# Designing a Minibinder Against a DUF559 Domain-Containing Protein

The target is a DUF559 domain-containing protein from bacteria; the sequence shown may be one domain of it. "DUF" marks a domain of unknown function.

Target sequence: MRSTRNHQRERSLRRDQTEAECVLWQHLRDRRLLGRKFRRQHRIGPYFADFACLEAALVIELDGSQHLTQQRHDGARTRFLETQGYRVLRFWNDDVLRETNVVLTAITAALAPHPPLY

The binder is a 91-residue minibinder.

Starting design: MKKSKFKVKIKLLNNAIIIPVDKKDLTKEDAEEAAEEVLKEFEGVTMSPIVRAEINGNDVYVLELEYNGEEYPLLIINSKSAKKIKLLFPQ

Predicted complex (target, then binder):
Amino acid sequence: MRSTRNHQRERSLRRDQTEAECVLWQHLRDRRLLGRKFRRQHRIGPYFADFACLEAALVIELDGSQHLTQQRHDGARTRFLETQGYRVLRFWNDDVLRETNVVLTAITAALAPHPPLY
Amino acid sequence: MKKSKFKVKIKLLNNAIIIPVDKKDLTKEDAEEAAEEVLKEFEGVTMSPIVRAEINGNDVYVLELEYNGEEYPLLIINSKSAKKIKLLFPQ
Repeated sequence: MRSTRNHQRERSLRRDQTEAECVLWQHLRDRRLLGRKFRRQHRIGPYFADFACLEAALVIELDGSQHLTQQRHDGARTRFLETQGYRVLRFWNDDVLRETNVVLTAITAALAPHPPLY
Repeated sequence: MKKSKFKVKIKLLNNAIIIPVDKKDLTKEDAEEAAEEVLKEFEGVTMSPIVRAEINGNDVYVLELEYNGEEYPLLIINSKSAKKIKLLFPQ
């Protein structure tokens, strides 16, 4: 049985994840960023990407964990997405919430040089 | 001649400034030092707080530079990781 502390940590991480996703989506939805189409919770193989821009082959992942050692668990996910041709850009929820403009600047940099059409 | 702690080489990647740093395990403090080195080369430049990110599993530190009303993303990353990122974002 997991301790009460582990339960509260899991709930807090889930709330921060949802809030960060909402904040970022307000900037990505409706082609608001460089006219690019973003999709939420998009399925790629066995995984669901938090956000995906298919035309730029860009996946955006939001993470609530502050522990680098847990990133080893995500290595297979990142490697699979890479084999499918995706670039995976990951941010921490705190940074999305506190430094939204810097996060958007990084995403914008990753979206170019995608031509809008031909 | 001022001794640089880092070999700073500016590269543009789709309107982003890439600062490769020849240090294996970059910290936020290392990124702040690299950003300050860039700031010393320019007058009238301000920078945002630094955000930690990952690109394909490689640690990247991101900030926004503002100069003459123009905003420039700046990415600070290990030199080996910068070579990998260059391959993912052809110019």

Everything reported here, structures and outcomes alike, comes from model predictions; nothing was measured in a laboratory.

The site combines three kinds of surface. One is a strand, R87 to W92, which offers both an exposed backbone edge and side chains. Beside it lie helical residues, among them D95, E99, V102, T105 and A109, which mix acidic, polar and small nonpolar groups. A loop around A112 and P113 borders the site.

In the starting model, the binder's strand 3 runs along the target's strand. Binder E54 pairs backbone to backbone with target R90 and also forms a salt bridge with it. Binder I55 rests against L89, and binder N56 hydrogen-bonds to E82 and to the backbone of V88. Binder V51 sits among D95, E99 and V102, while binder P73 covers T105 and A109.

Each step below edits the best design so far, called the baseline.

## 1. R52D + P90E

R52, on the binder's strand 3, makes only light contact with the target's L68, W92 and D95. P90, near the binder's C-terminus, lightly meets P113. The edits give both positions a negative charge.

In silico, the edited design performs about as well as the baseline, which stays unchanged. D52 has slight contact with Q66, R90, F91, W92 and D95, and E90 has no lasting contact. The pose shifts, and binder E64 now lies against T105. Probably little changes because neither original side chain was held firmly.

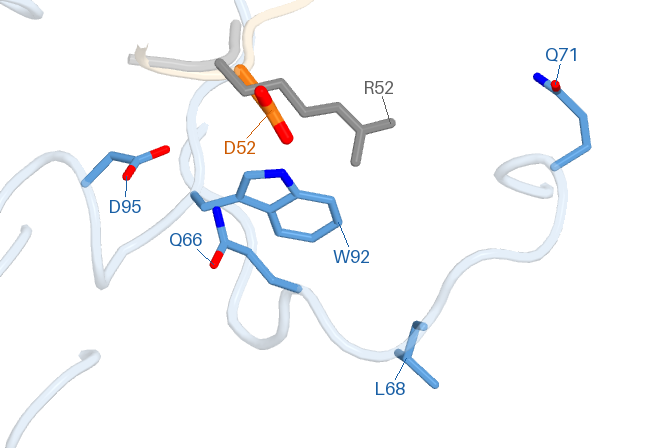
Edit R52D, with the old side chain in gray, the new one in orange and target residues Q66, L68, Q71, W92 and D95 in blue. Each close-up shows one of several predicted models, with close polar atoms joined by dashes; the discussion ignores those that don't recur across predictions.

## 2. N14G + I55L

N14 is a binder loop residue with slight contact to the target's A109, A112 and P113. I55, on strand 3, lies against L89. The first edit removes a side chain; the second exchanges one nonpolar side chain for another of equal size.

This pair outperforms the baseline in silico, and both edits are carried forward. G14 only grazes H114, and L55 still rests on L89. The contacts do not explain the gain, nor can it be assigned to either edit.

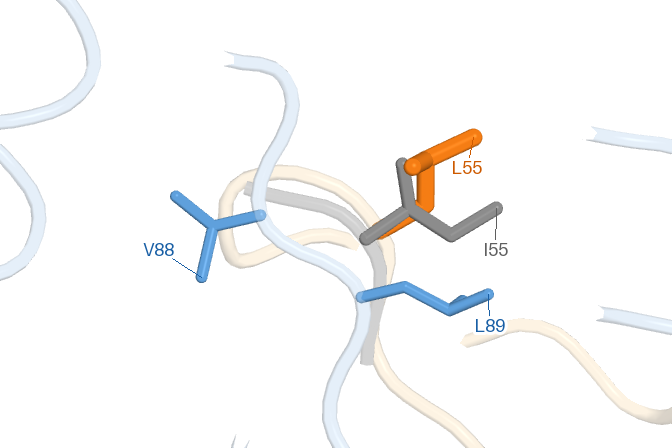
Edit I55L beside target residues V88 and L89.

## 3. L13R + E64R

L13, on the binder's strand 1, has no lasting contact with the target. E64, on strand 4, hydrogen-bonds to T105. Both positions become arginine.

The design roughly matches the baseline in silico, so the baseline stays. R13 remains without a settled partner. R64 loses the hydrogen bond but lies against N101 and T105. The longer side chain's added contact may offset the lost bond.

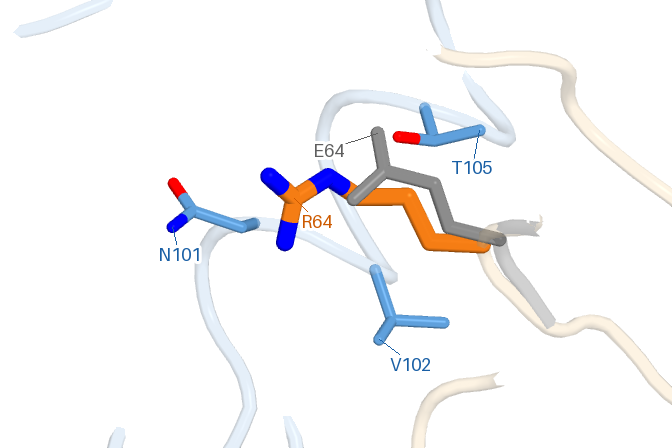
Edit E64R beside target residues N101, V102 and T105.

## 4. L13V + L88I

L13 is again without a lasting target contact. L88, in the binder's C-terminal loop, rests against the target's R87. Both edits keep the side chain nonpolar.

The result is level with the baseline in silico, and neither edit is kept. V13 finds no partner, I88 still covers R87, and binder R52 now lies against W92. Similar size and polarity plausibly account for the small effect.

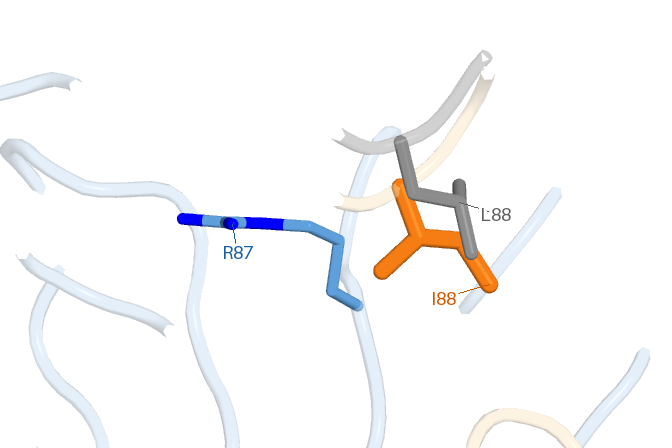
Edit L88I beside target residue R87.

## 5. E54D + Q91T

E54 joins the target's R90 through backbone pairing and a salt bridge. Q91, the binder's last residue, lightly meets H114. The first edit shortens an acidic side chain; the second shortens a polar one.

Once more the prediction is about equal to the baseline, which remains in place. D54 retains both the pairing and the salt bridge, while T91 loses its slight contact. Keeping the negative charge opposite R90 is the likely reason so little changes.

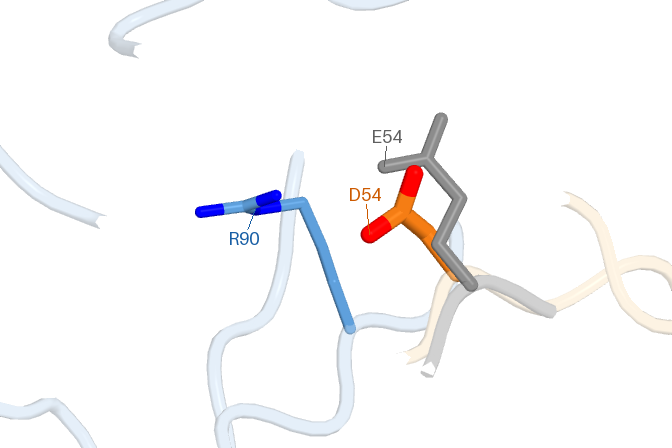
Edit E54D beside target residue R90.

## 6. N15K + P73L

N15, a binder loop residue, has no lasting target contact. P73, on strand 5, covers the target's T105 and A109. The edits bring in a positive charge at 15 and a larger nonpolar side chain at 73.

In silico there is no clear difference from the baseline, so it stands. K15 makes no settled contact. L73 lies against T105 and A106, R52 gains contact with W92, and binder V62 loses its contact with A106. Leucine probably serves here because it is still nonpolar.

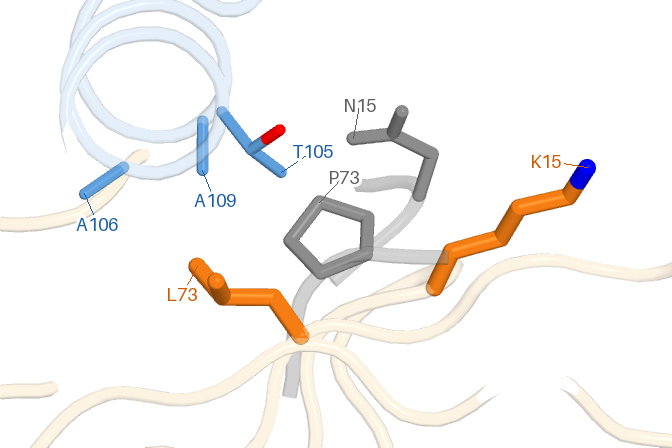
Edits P73L and N15K, with target residues T105, A106 and A109.

## 7. L63A + E64R

L63, on the binder's strand 4, lightly touches the target's V102. Its neighbor E64 hydrogen-bonds to T105. The edits trim the first side chain and reverse the charge of the second.

The pair outperforms the baseline in silico and becomes the new baseline. A63 has slight contact with V102 and T105, R64 rests against N101, and P90 now lies against P113. E64R made little difference alongside L13R in step 3, so its effect may depend on its companion. L63A was never tried alone, and the cause stays open.

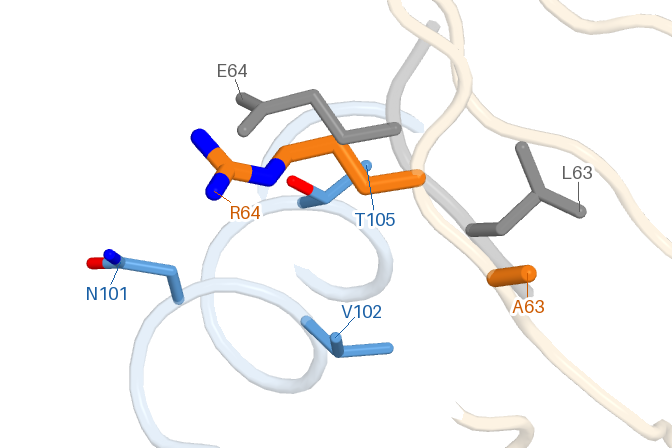
Edits E64R and L63A, with target residues N101, V102 and T105.

## 8. A63K + P90L

A63 lightly meets the target's V102 and T105. P90 now sits against A112 and P113. The edits place a long, charged side chain at 63 and a flexible nonpolar one at 90.

The edited design is on a par with the baseline in silico, and the baseline is retained. K63 keeps the same slight contacts, while L90 loses its hold on the target. The contact at 90 therefore seems to contribute little to the prediction.

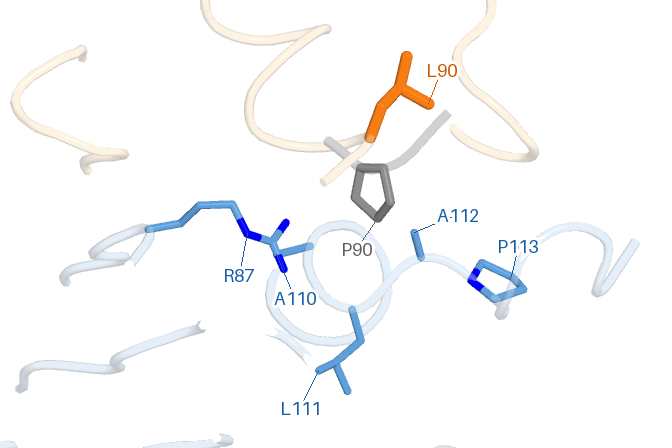
Edit P90L near target residues R87, A110, L111, A112 and P113.

## 9. R52Y + N56F

R52 has slight contact with the target's W92 and D95. N56, in a binder loop, hydrogen-bonds to E82 and to the backbone of V88, pairs with V88 through its own backbone, and lies against E82 and R87. Both edits introduce aromatic rings.

This design underperforms the baseline in silico, and the edits are dropped. Y52 does settle against W92. F56 keeps the backbone pairing and the contact with R87 but loses its side-chain hydrogen bonds, and L88 comes away from R87. A likely factor is that phenylalanine's side chain cannot hydrogen-bond to E82, though the two edits were not separated.

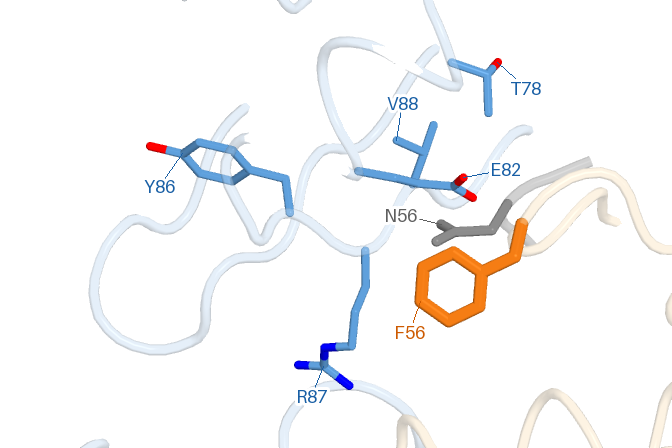
Edit N56F beside target residues T78, E82, Y86, R87 and V88.

## 10. E54D + E70I

E54 again holds the target's R90 by backbone pairing and a salt bridge. E70, on the binder's strand 5, lightly touches Y118. Position 54 stays acidic, and position 70 turns nonpolar.

The two designs are predicted to be nearly equal, so the baseline stays. D54 keeps its backbone pairing but not the salt bridge, I70 loses its slight contact, and P90 leaves P113. The surviving backbone pairing may help explain the tolerance.

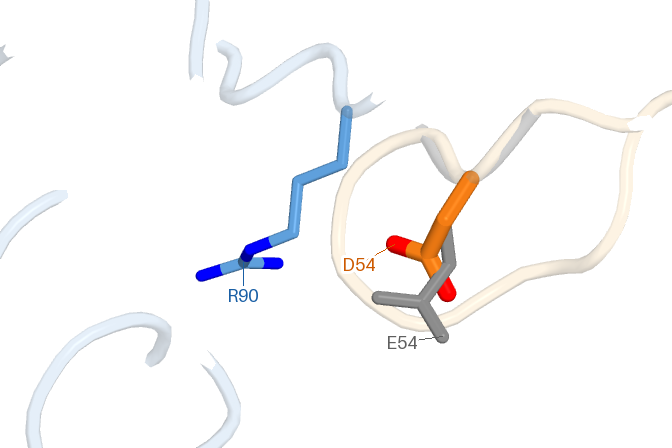
Edit E54D beside target residue R90, tried together with E70I.

## 11. R52E + P73E

R52 has slight contact with the target's W92 and D95, and P73 covers T105 and A109. Both positions become glutamate.

The design underperforms the baseline by a wide margin in silico, and neither edit is kept. The pose shifts. E52 has no lasting contact, while E73 forms a salt bridge with R87, hydrogen-bonds to H114 and lies against L89, A109 and A110. P90 loses P113. Even with these new partners, a charge placed where proline met a largely nonpolar patch may disfavor the original arrangement.

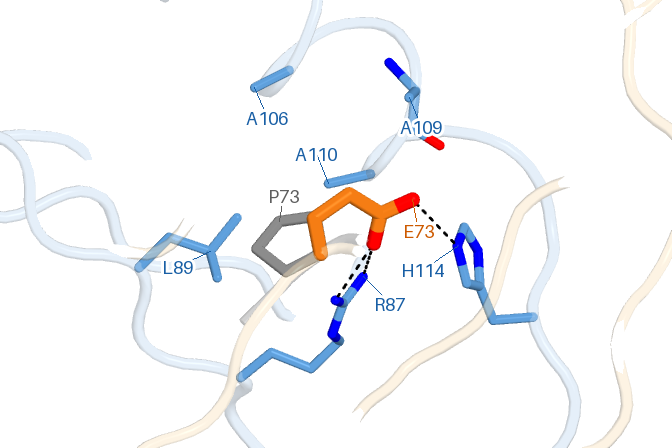
Edit P73E, with the old binder laid onto the new pose and target residues R87, L89, A106, A109, A110 and H114.

## 12. V62D + P90M

V62, on the binder's strand 4, rests against the target's V102 and A106. P90 lies against A112 and P113. The edits bring a negative charge to 62 and a long nonpolar side chain to 90.

In silico, this design keeps pace with the baseline without passing it, and the baseline stays. D62 holds on to A106 but not V102, and M90 has no lasting contact. The contacts alone do not show why these losses cost so little.

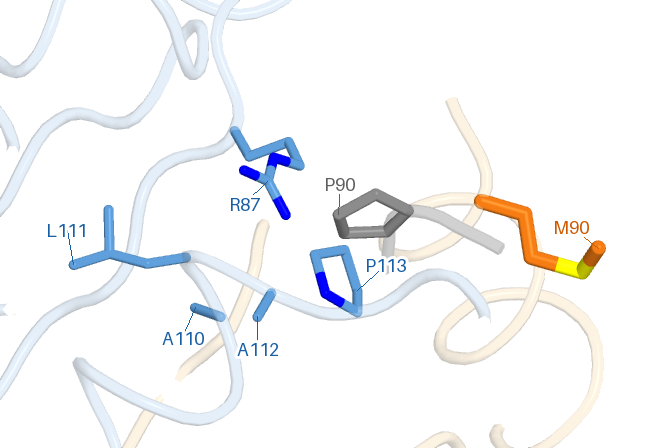
Edit P90M near target residues R87, A110, L111, A112 and P113.

## 13. A63Q + L88N

A63 lightly touches the target's V102 and T105. L88 lies against R87 and hydrogen-bonds to it through the binder's backbone. Both edits introduce polar amides.

The pair underperforms the baseline in silico and is set aside. Q63 keeps the slight contacts. N88 still touches R87, but the backbone hydrogen bond is gone, and P90 leaves P113. Asparagine's smaller nonpolar surface may suit position 88 poorly, although Q63 could also contribute.

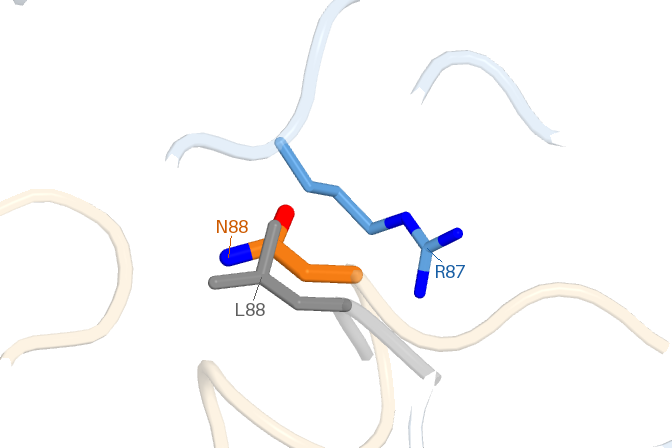
Edit L88N beside target residue R87.

## 14. V51L + L88Y

V51, on the binder's strand 3, sits among the target's D95, E99 and V102. L88 lies against R87 and hydrogen-bonds to it through its backbone. The edits enlarge one nonpolar side chain and put an aromatic ring at the other position.

The edited design outperforms the baseline in silico, so both edits are carried forward. L51 keeps all three partners, while Y88 gives up R87 for slight contact with P115. The pose shifts: L13 meets A112, A16 meets A109, and N56 gains a hydrogen bond to the backbone of Y86. V62 loses V102, and F89 loses A109 and A110. Leucine's extra bulk may help at 51, but the pair leaves this unproven.

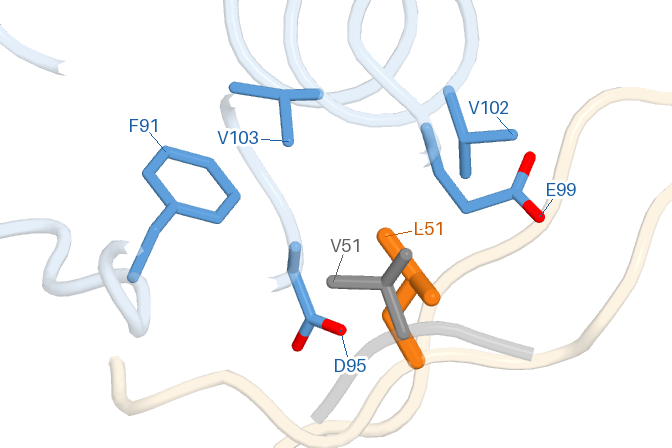
Edit V51L among target residues F91, D95, E99, V102 and V103.

## 15. L51I + P73G

L51 rests against the target's D95, E99 and V102, and P73 covers T105 and A109. The edits change the shape of one nonpolar side chain and remove the other.

The result underperforms the baseline in silico, and the baseline stays. I51 keeps its partners and adds F91, but G73 only grazes T105. The pose shifts. R52 gains W92, and E71 and L74 gain T105, while the contacts of L13 with A112 and A16 with A109 disappear, as does N56's bond to Y86. Glycine's lack of a side chain to cover the helix is a plausible cause, not an isolated one.

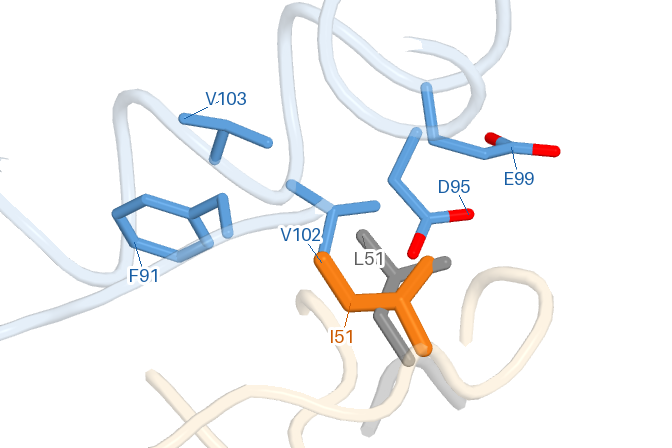
Edit L51I among target residues F91, D95, E99, V102 and V103.

## 16. P49G + I85D

P49, in a binder loop, lies against the target's E99. I85, in helix 2, hydrogen-bonds to R87 through its backbone. The edits remove a side chain at 49 and add a negative charge at 85.

In silico, the pair falls far below the baseline and is rejected. G49 only grazes V102, and D85 lies close to E82, which carries the same charge. L51 loses E99, N56 loses its bond to Y86, and K86 loses a backbone hydrogen bond to R87, though V62 regains V102. Repulsion between D85 and E82 is a likely contributor.

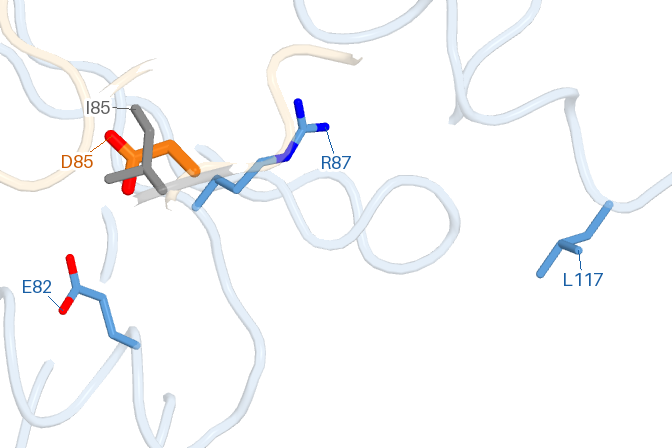
Edit I85D beside target residues E82, R87 and L117.

## 17. E54I + L55E

E54 pairs with the target's R90 and forms a salt bridge with it, while L55 rests against L89. The edits make position 54 nonpolar and position 55 acidic.

The design underperforms the baseline in silico, so the baseline stands. I54 keeps the backbone pairing and lies against R90, but without a salt bridge. E55 gives up L89 for a salt bridge with R87. A16 loses A109, N56 loses its bond to Y86, and I85 loses its backbone bond to R87. The swap may misplace both charge and nonpolar surface.

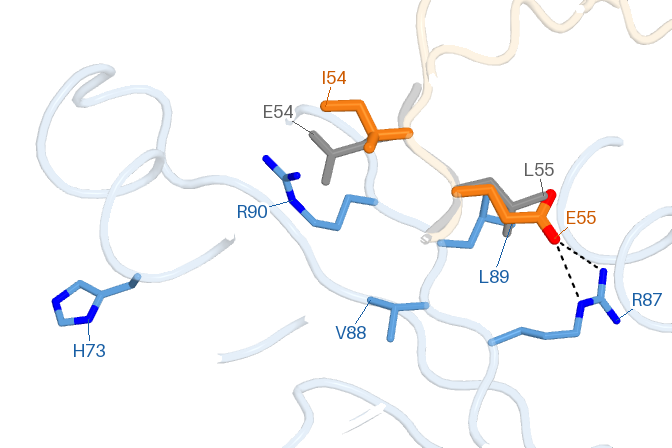
Edits E54I and L55E, with target residues H73, R87, V88, L89 and R90.

## The overall best design

The best design is the baseline set in step 14. It carries N14G, V51L, I55L, L63A, E64R and L88Y, and it far outperforms the starting design in silico, with a confidently predicted interface.

Final design: MKKSKFKVKIKLLGNAIIIPVDKKDLTKEDAEEAAEEVLKEFEGVTMSPILRAELNGNDVYVARLEYNGEEYPLLIINSKSAKKIKLYFPQ

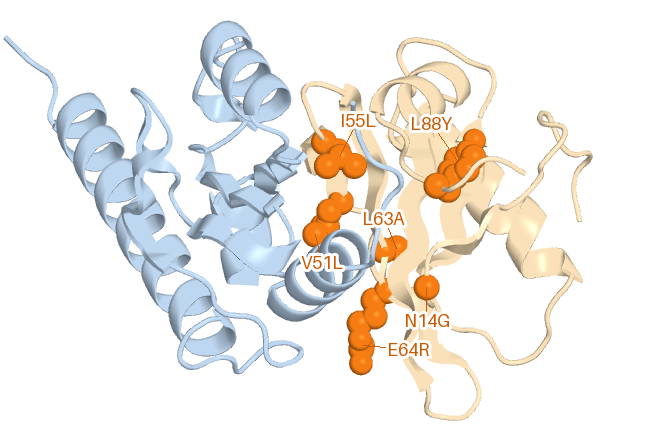
The whole final complex, with the target in pale blue, the binder in pale orange and the side chains that differ from the start as orange spheres.

## What this target wants from a binder

The predictions favor a binder whose strand 3 follows the target's strand. At 55, they favor a nonpolar side chain against L89, with leucine in the best design. At 54, an acidic residue suits R90, and glutamate and aspartate fare alike. At 56, asparagine can bond to E82 and to nearby backbone; the phenylalanine edit fared worse, though in a pair.

Facing the helices, position 51 calls for a nonpolar side chain near V102, and leucine is the best supported. Position 73 also favors a nonpolar side chain: proline and leucine perform alike, while glycine and glutamate both appear in losing pairs. Arginine at 64 is acceptable and belongs to a winning pair.

Position 88 accepts isoleucine and does well with tyrosine in a pair, whereas asparagine appears in a losing one. Position 90 looks permissive, since glutamate, leucine and methionine all leave the prediction about level.

The main things to avoid are a negative charge at 85, near E82, and a charge at 73. Both cautions rest on paired edits, so testing each change singly would be the natural way to firm them up.